Target, a HEPN domain protein from Methanobrevibacter: MGFDWNKFYDVGIFLLDYSDKEEYQRSGIGRLYYACFGESRLYYEKAFLSVLPSKDSHSILIATLENSIYEEEQELGEYLHKLRNSRNRADYGVKLKRYDVNNSRNNAKLILKLLDEFYRNPVRPI

Starting nanobody (VHH), numbered sequentially along the chain: EVQLVESGGGLVQAGGSLRLSCAASGSISSAFQTGWYRQAPGKQRVVVASILGGDIPEYSNSVKGRFTISRDNAKNTVYLQMNSLKPEDTAVYYCWLITLSGEKYWGQGTQVTVSS

Modelled complex:
């Protein structure tokens, strides 16, 4: 129906695997984050029957998930928060740490796996 | 920027009731979300109730049917009415608030102790 944010995950992984040079690693982390943010936003809008405000949508999404009454959503929010921190370092930091790259891969994969599981076995009752 | 102060805790018999209040220093009409969590000694915090945008309340299964969250925008206050209290409800209760900019605030907490 709309853009498939999972395509940004594919681009992110491609960039990380293509070269160890920092510009590819930093760009890859960015794509991983926006894939996960895009998919998490879609989940939020369906599950909470609400639309995120146009400003500060990243911070609001993460804070709302982290404070959910459901532990599954809290876990999603915590990993999305960690991935955003890695994206901020990749975009603005003077140095990129090796564990930021590795954690970004692992966190992005886990986020998308959690979202797929939420689709198959909804966390929230109607 | 926003201060939250909880009150209304205390000692109560099992089966009793308490009403917690959370007074905010700023307008709660500008809050995106507000809620209550509790933390018992040695345990992880548990979110027990929240009011999502559009004023829709949500409750954990452990308190559904017994607790009611509400807010009074004129008084800048969020409430938690706790009925049919059980010893396992014993904890420090904290209110929290998420602003429209995504900032999170927490109160200092109020102790609730339910005796058997």
């Amino acid at each position: 129906m709309g853009f498939d944010w999972n395509k940004f995950y594919d681009v992110g992984i491609f960039l990380l695997d293509y070269s160890d040079k920092e510009e590819y690693q930093r760009s890859g982390i960015g794509r991983l984050y926006y894939a996960c943010f895009g998919e998490s936003r879609l989940y939020y809008e369906k599950a909470f029957l609400s639309v995120l405000p146009s400003k500060d949508s990243h911070s609001i999404l993460i804070a709302t998930l982290e404070n959910s009454i459901y532990e599954e959503e809290q876990e999603l929010g915590e990993y999305l928060h960690k991935l955003r921190n890695s994206r901020n370092r990749a975009d603005y930091g003077v140095k990129l740490k090796r564990y930021d790259v590795n954690n970004s891969r692992n966190n992005a994969k886990l986020i998308l796996k959690l979202l797929d599981e939420f689709y198959r076995n909804p966390v929230r009752p109607i | 920027e926003v201060q939250l102060v909880e009150s209304g805790g205390g000692l109560v018999q099992a089966g009793g009731s308490l009403r917690l209040s959370c007074a905010a220093s700023g307008s709660i009409s500008s809050a995106f979300q507000t809620g209550w969590y509790r933390q018992a000694p040695g345990k992880q915090r548990v979110v027990v109730a929240s009011i999502l945008g559009g004023d829709i309340p949500e409750y954990s299964n452990s308190v559904k049917g017994r607790f009611t969250i509400s807010r009074d925008n004129a008084k800048n206050t969020v409430y938690l009415q706790m009925n049919s209290l059980k010893p396992e409800d014993t904890a420090v209760y904290y209110c929290w608030l998420i602003t429209l900019s995504g900032e999170k605030y927490w109160g200092q907490g109020t102790q609730v102790t339910v005796s058997s």

All structures and binding effects described here were computed rather than measured.

## Round 1: L100W

The grip of the L100W variant on the target was predicted to be about the same as that of the starting design. L100, in the binder's CDR3, only grazed target residues K55, D56 and I60, whereas tryptophan rested against the target's P53. Aromatic rings often sit well against proline, but this contact brought no clear benefit, and the starting design remained the parent.

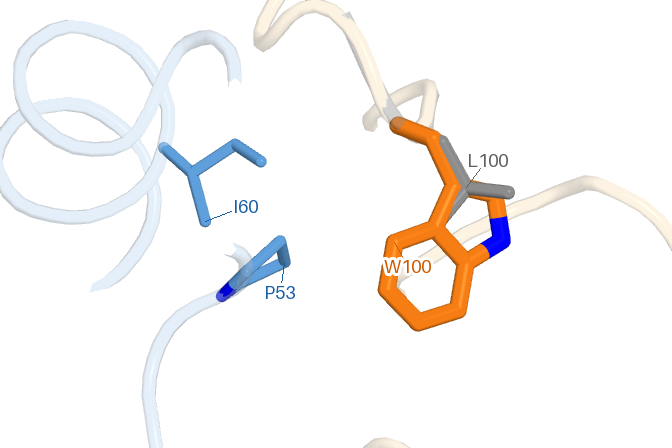
L100W near target P53 and I60, with the old side chain in gray, the new one in orange and target residues in blue. Here and below, any dashes link polar atoms that lie close in one sampled model; the text follows the consensus of the predictions, so the two can differ.

## Round 2: S50G and S101G

Together, S50G in CDR2 and S101G in CDR3 decreased the binder's predicted affinity. In the parent, S50 lay at the edge of target I69, and S101 brushed target D56, S59 and I60. The variant could not be placed reliably on the target. Two glycines may have made the backbone too flexible, but their effects could not be separated, and neither was kept.

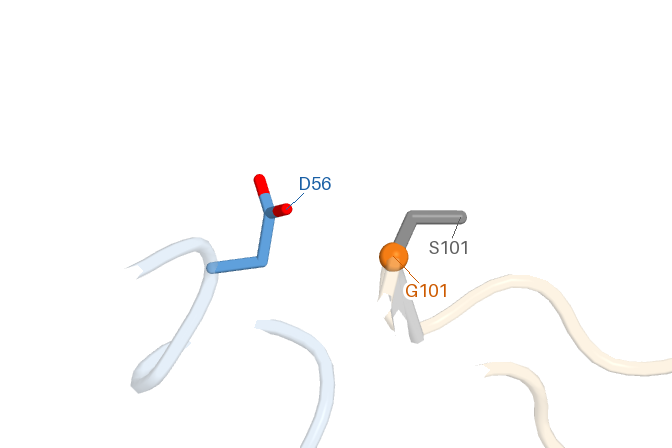
S101G beside target D56.

## Round 3: I98W

Our calculations indicated that I98W strongly disfavored complex formation. The binder's I98, in CDR3, had nestled against A63 and N67 on a target helix, and with tryptophan no convincing binding mode emerged. A spot that accommodated a compact, branched side chain probably had too little room for an indole ring. The parent kept its isoleucine.

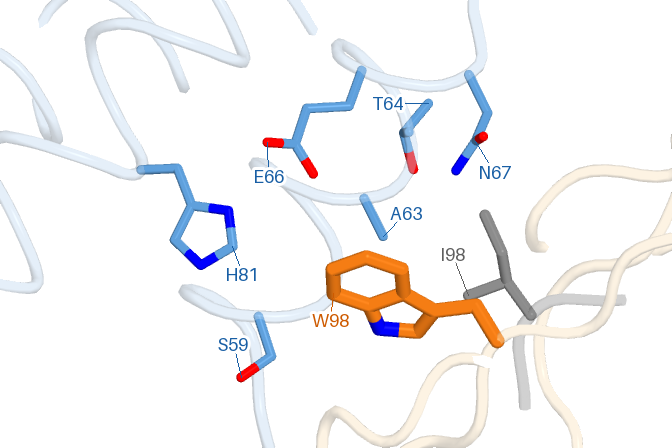
I98W among target S59, A63, T64, E66, N67 and H81.

## Round 4: W96T

With W96T, predicted affinity fell sharply. W96, at the base of the binder's CDR3, had lain against target N67, while the threonine variant had no well-defined position on the target. Tryptophan offers a broad, flat face to an asparagine side chain, and threonine was probably too small to replace it. The substitution was dropped.

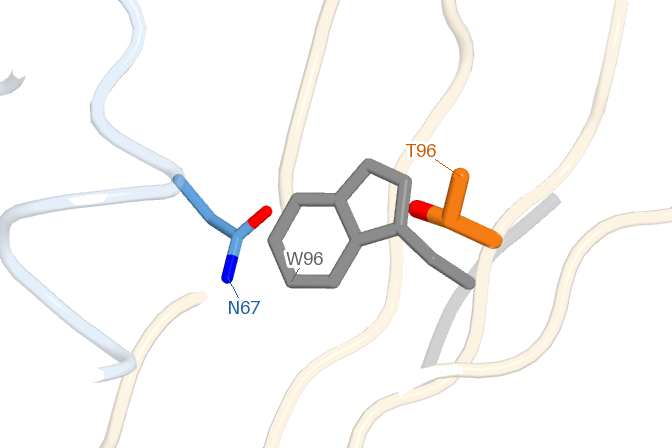
W96T next to target N67.

## Round 5: F32Y

Given F32Y, the model expected improved binding. The binder's F32, in CDR1, sat against target P53 and I60. Tyrosine preserved that packing and added a hydrogen bond to target Y44. The gain most likely came from the hydroxyl, which reached a polar partner while the ring went on covering the same nonpolar patch. This variant became the parent.

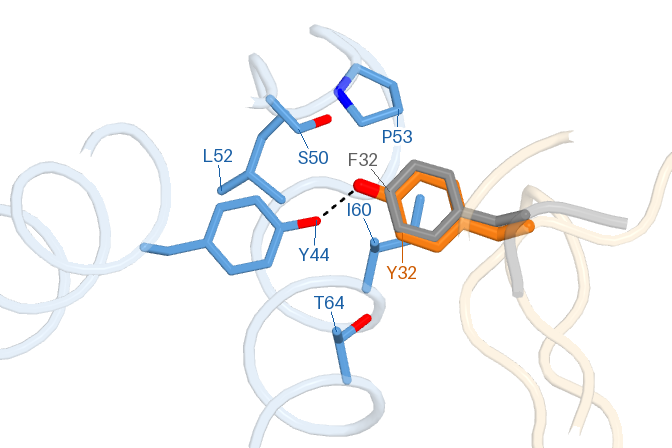
F32Y with target Y44, S50, L52, P53, I60 and T64.

## Round 6: L52R and L100W

The variant carrying L52R and L100W was predicted to grip the target more tightly. In CDR2, the binder's L52 had leaned against target F48. Arginine maintained that contact and also formed a hydrogen bond to the F48 backbone, a job suited to its long aliphatic stem and polar tip. W100 again traded leucine's glancing contacts for a place against target P53.

Because L100W alone had made little difference in round 1, arginine was the likelier source of the gain, although that test had used an earlier parent. Both substitutions were carried forward.

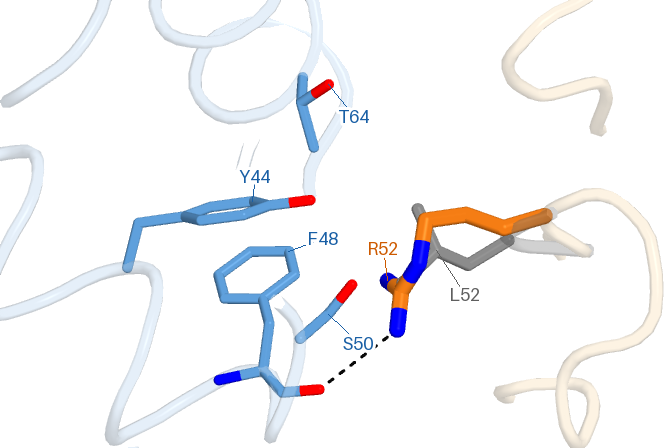
L52R with target Y44, F48, S50 and T64.

## Round 7: S29A

Within the binder's CDR1, S29A did not appreciably alter predicted affinity. Neither serine nor alanine made a lasting contact with the target, so removing the hydroxyl apparently cost nothing and gained nothing at the interface. The parent stayed as it was.

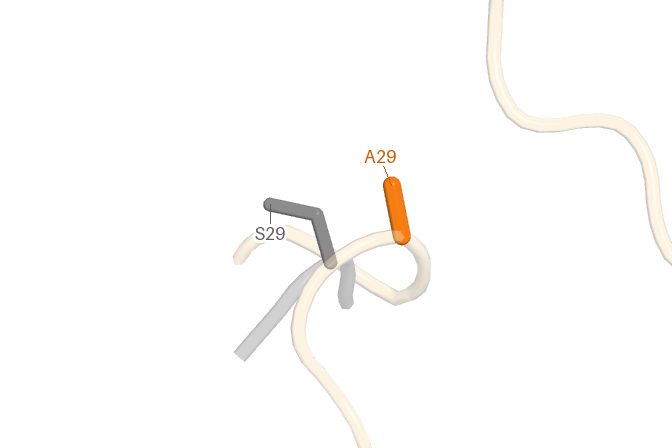
S29A, with no target residue close enough to be drawn.

## Round 8: R52N

The calculations indicated that R52N disfavored complex formation. Asparagine still donated a hydrogen bond to the backbone of target F48, but it no longer packed against that residue as arginine had. Elsewhere, the binder's Q33 settled against target T64, which was not enough to compensate.

Taken with round 6, this suggested that position 52 did best with both features. Leucine supplied the packing, asparagine supplied the hydrogen bond, and arginine supplied the two together. R52 was retained.

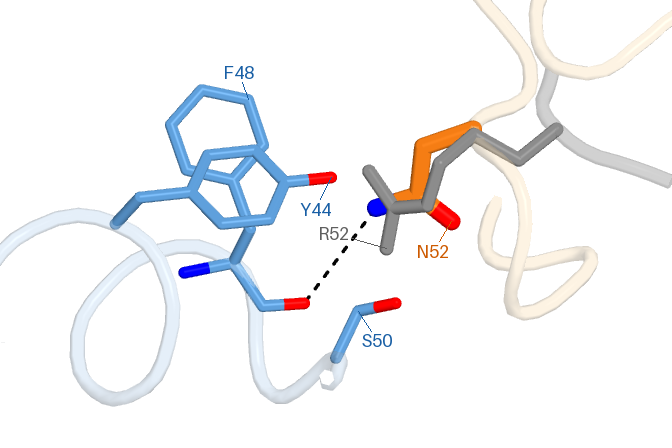
R52N near target Y44, F48 and S50.

## Round 9: Y32L and I98S

When Y32L and I98S were introduced together, computed affinity fell steeply, and the model could not settle on a bound arrangement. Leucine lacked the hydroxyl and ring that the binder's Y32 had presented to target Y44, P53 and I60. Serine removed most of the nonpolar bulk that I98 had placed against target A63 and N67. Either loss could have been responsible, and the pair was discarded.

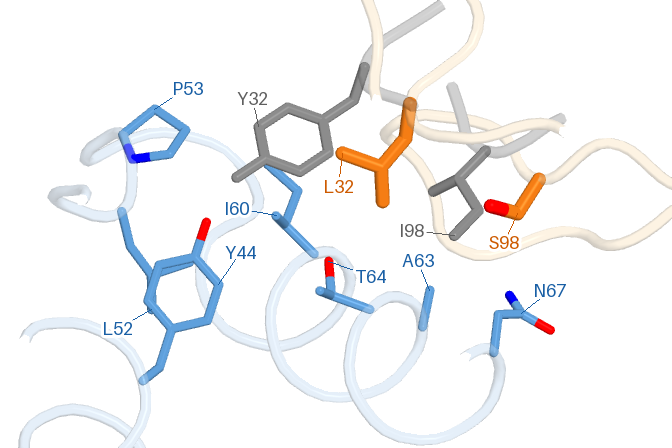
Y32L and I98S with target Y44, L52, P53, I60, A63, T64 and N67.

## Round 10: R52F and D55L

Given R52F and D55L, both in CDR2, the model expected greatly diminished binding and produced no dependable complex. A phenylalanine side chain could not reproduce the hydrogen bond from the binder's R52 to the backbone of target F48. The binder's D55 had no steady partner on the target, but replacing it with leucine might have disturbed the loop. The blame could not be assigned to either substitution alone, and the parent was unchanged.

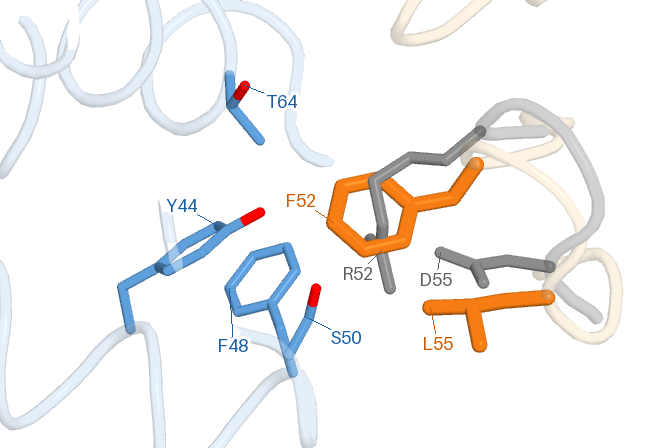
R52F and D55L with target Y44, F48, S50 and T64.

## Round 11: E58W and Y59L

The predicted grip loosened considerably with E58W and Y59L. In the parent's CDR2, E58 formed a salt bridge with target R124, while Y59 made only slight contact with target I69. The variant's placement was too uncertain to read contacts from. Losing the charge pair was a plausible cause, though the added bulk of tryptophan or the loss of the tyrosine could also have mattered. Neither substitution went forward.

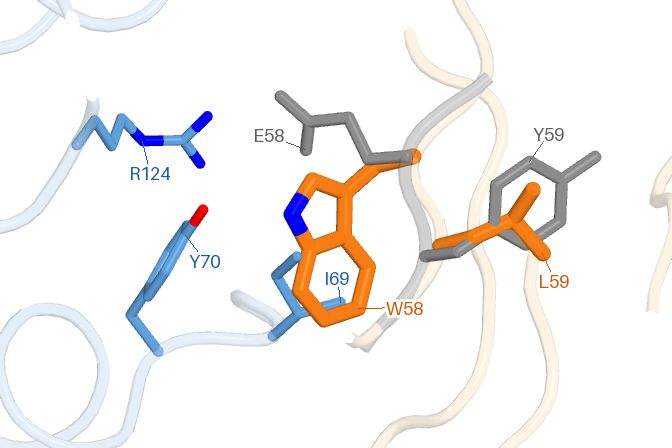
E58W and Y59L, with the variant laid onto the parent's pose, near target I69, Y70 and R124.

## Round 12: S101K

The S101K substitution left predicted affinity essentially unchanged. The binder's S101 had skimmed target D56, S59 and I60, and the longer lysine lay against D56. Despite their opposite charges, the two did not form a salt bridge in the model, which may explain why the closer contact brought no benefit. Serine stayed in the parent.

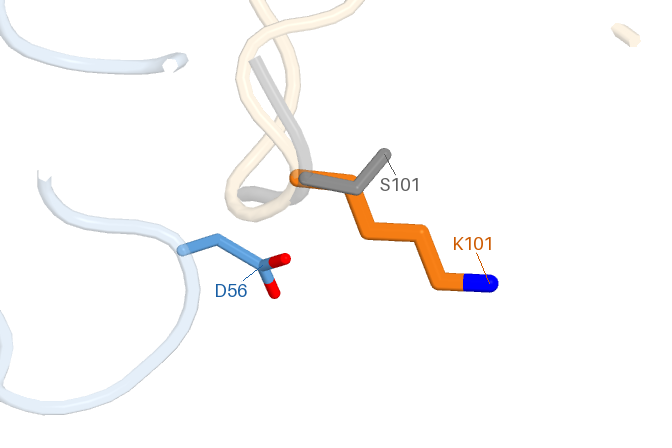
S101K beside target D56.

## Round 13: G102F

According to the calculations, G102F strongly disfavored complex formation. The binder's G102, in CDR3, had made only light contact with target S59, I60 and A63. Phenylalanine pressed against target D56, S59 and I60, but the rest of the interface rearranged.

The binder lost the hydrogen bonds from Y32 to target Y44 and from R52 to the target's F48 backbone, and its framework residue V47 came away from target S68. Instead, Y32 hydrogen-bonded to target T64, R52 leaned on that same threonine, and the binder's K104 hydrogen-bonded to target N67. The ring seemed to act as a wedge, making contacts of its own while displacing more useful ones. Glycine was kept.

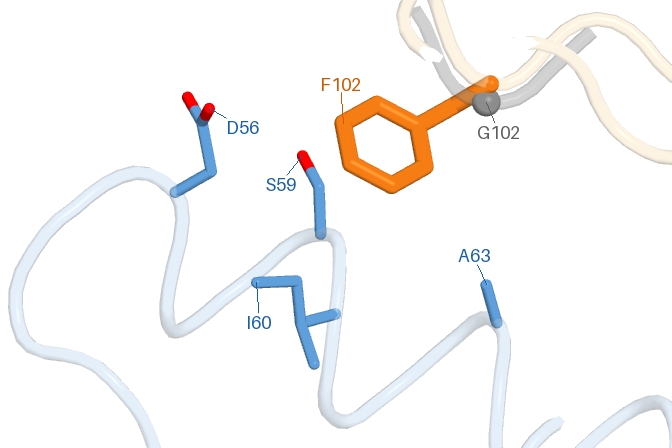
G102F, with the parent laid onto the new pose, near target D56, S59, I60 and A63.

## Round 14: Q33I

With Q33I in CDR1, the binder's computed affinity fell. Glutamine had only just reached target T64, and isoleucine packed against it more fully. However, the binder's K104, in CDR3, lost its contact with target A63. The branched side chain may have nudged the binder enough to cost more than it gained locally, so Q33 remained.

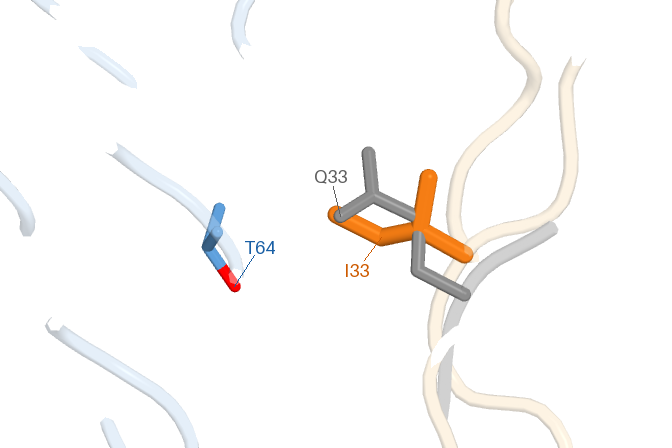
Q33I next to target T64.

## Round 15: Y32M

Given Y32M, the model expected much weaker binding. Methionine lost the hydrogen bond to target Y44 and the packing against target P53 and I60, managing only faint contact with I60 and T64. A new contact between the binder's S60 and target I69 did not rescue it.

Since phenylalanine had held the P53 and I60 patch without a hydroxyl, the aromatic ring itself appeared important, and a flexible hydrophobic chain was a poor replacement. Y32 stayed.

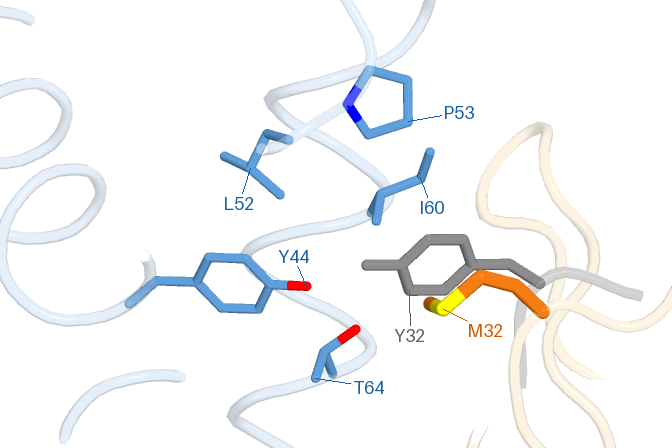
Y32M with target Y44, L52, P53, I60 and T64.

## Round 16: W96S

The W96S variant was predicted to hold the target far more loosely. Serine removed the large ring that the binder's W96 had laid against target N67, and no trustworthy docked structure resulted. This echoed W96T in round 4 and suggested that a small polar residue could not cover this part of the helix, although tryptophan may also have supported the shape of CDR3. The substitution was rejected.

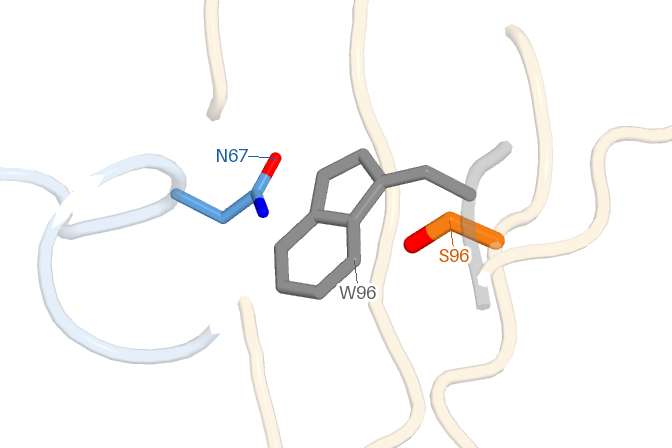
W96S next to target N67.

## Round 17: W100L

Restoring the original leucine with W100L had no clear effect on predicted affinity. The contact with target P53 disappeared, and L100 went back to grazing target K55, D56 and I60. This agreed with round 1 and, because R52 was still present, pointed to L52R as the source of the gain in round 6. With no advantage to the reversal, the parent kept W100.

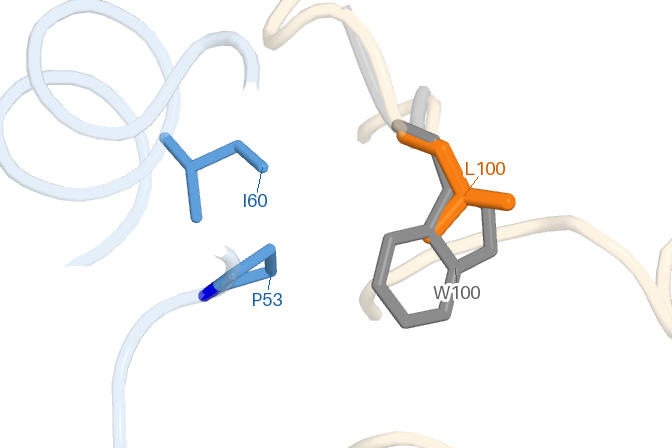
W100L near target P53 and I60.

## Round 18: P57T

Our calculations indicated that P57T favored complex formation. Neither proline nor threonine at this CDR2 position had a steady contact with the target, but the binder's R52 gained a hydrogen bond to target S50. The effect therefore appeared indirect. Proline restricts the backbone, and replacing it may have let the loop present the arginine better, although the contacts alone could not establish that. The substitution was kept.

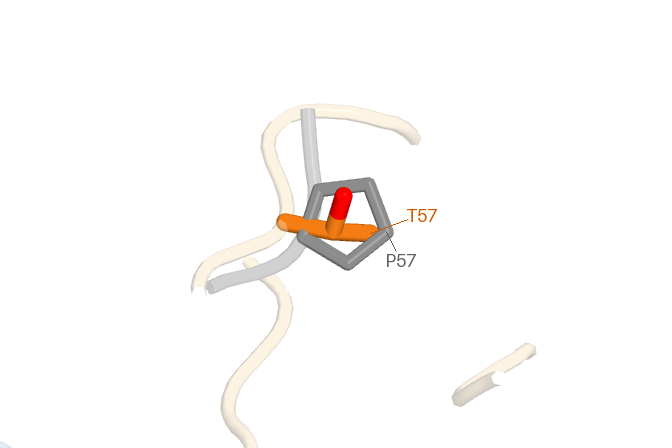
P57T, with no target residue close enough to be drawn.

## What the predictions favored

The best design came from round 18 and carried F32Y, L52R, P57T and L100W. Its interface was modelled with confidence, and it was predicted to bind far better than the starting nanobody.

Final sequence: EVQLVESGGGLVQAGGSLRLSCAASGSISSAYQTGWYRQAPGKQRVVVASIRGGDITEYSNSVKGRFTISRDNAKNTVYLQMNSLKPEDTAVYYCWLITWSGEKYWGQGTQVTVSS

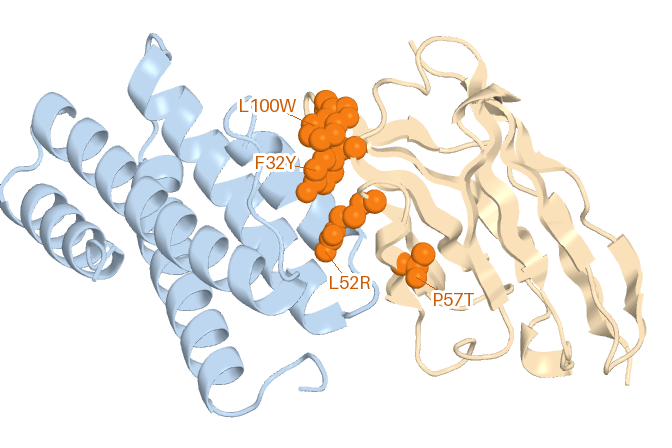
The whole final complex, with the target in pale blue, the binder in pale orange and the side chains that differ from the start as orange spheres.

The predictions favored side chains that kept existing packing while adding a hydrogen bond. At binder position 32, that meant tyrosine, with its ring over target P53 and I60 and its hydroxyl reaching Y44. At position 52, it meant arginine, long enough to lie against target F48 and bond to its backbone. With threonine in place of proline at position 57, the arginine also reached target S50.

Along the target helix bearing A63 and N67, the model preferred the binder's large aromatic W96 and compact hydrophobic I98. The final interface also included salt bridges from binder E58 to target R124 and from binder K104 to target E66, with framework V47 against target S68 and I69. None of those three binder residues was substituted alone, so their individual worth remained uncertain. Binder positions 29, 100 and 101 tolerated the single substitutions tried.

The predictions argued against small polar residues at binder position 96, bulky rings at 98 or 102, a flexible chain in place of the ring at 32, a short polar side chain at 52 and isoleucine at 33. Extra packing was not rewarded for its own sake, and it did harm when it came at the expense of contacts the binder already had.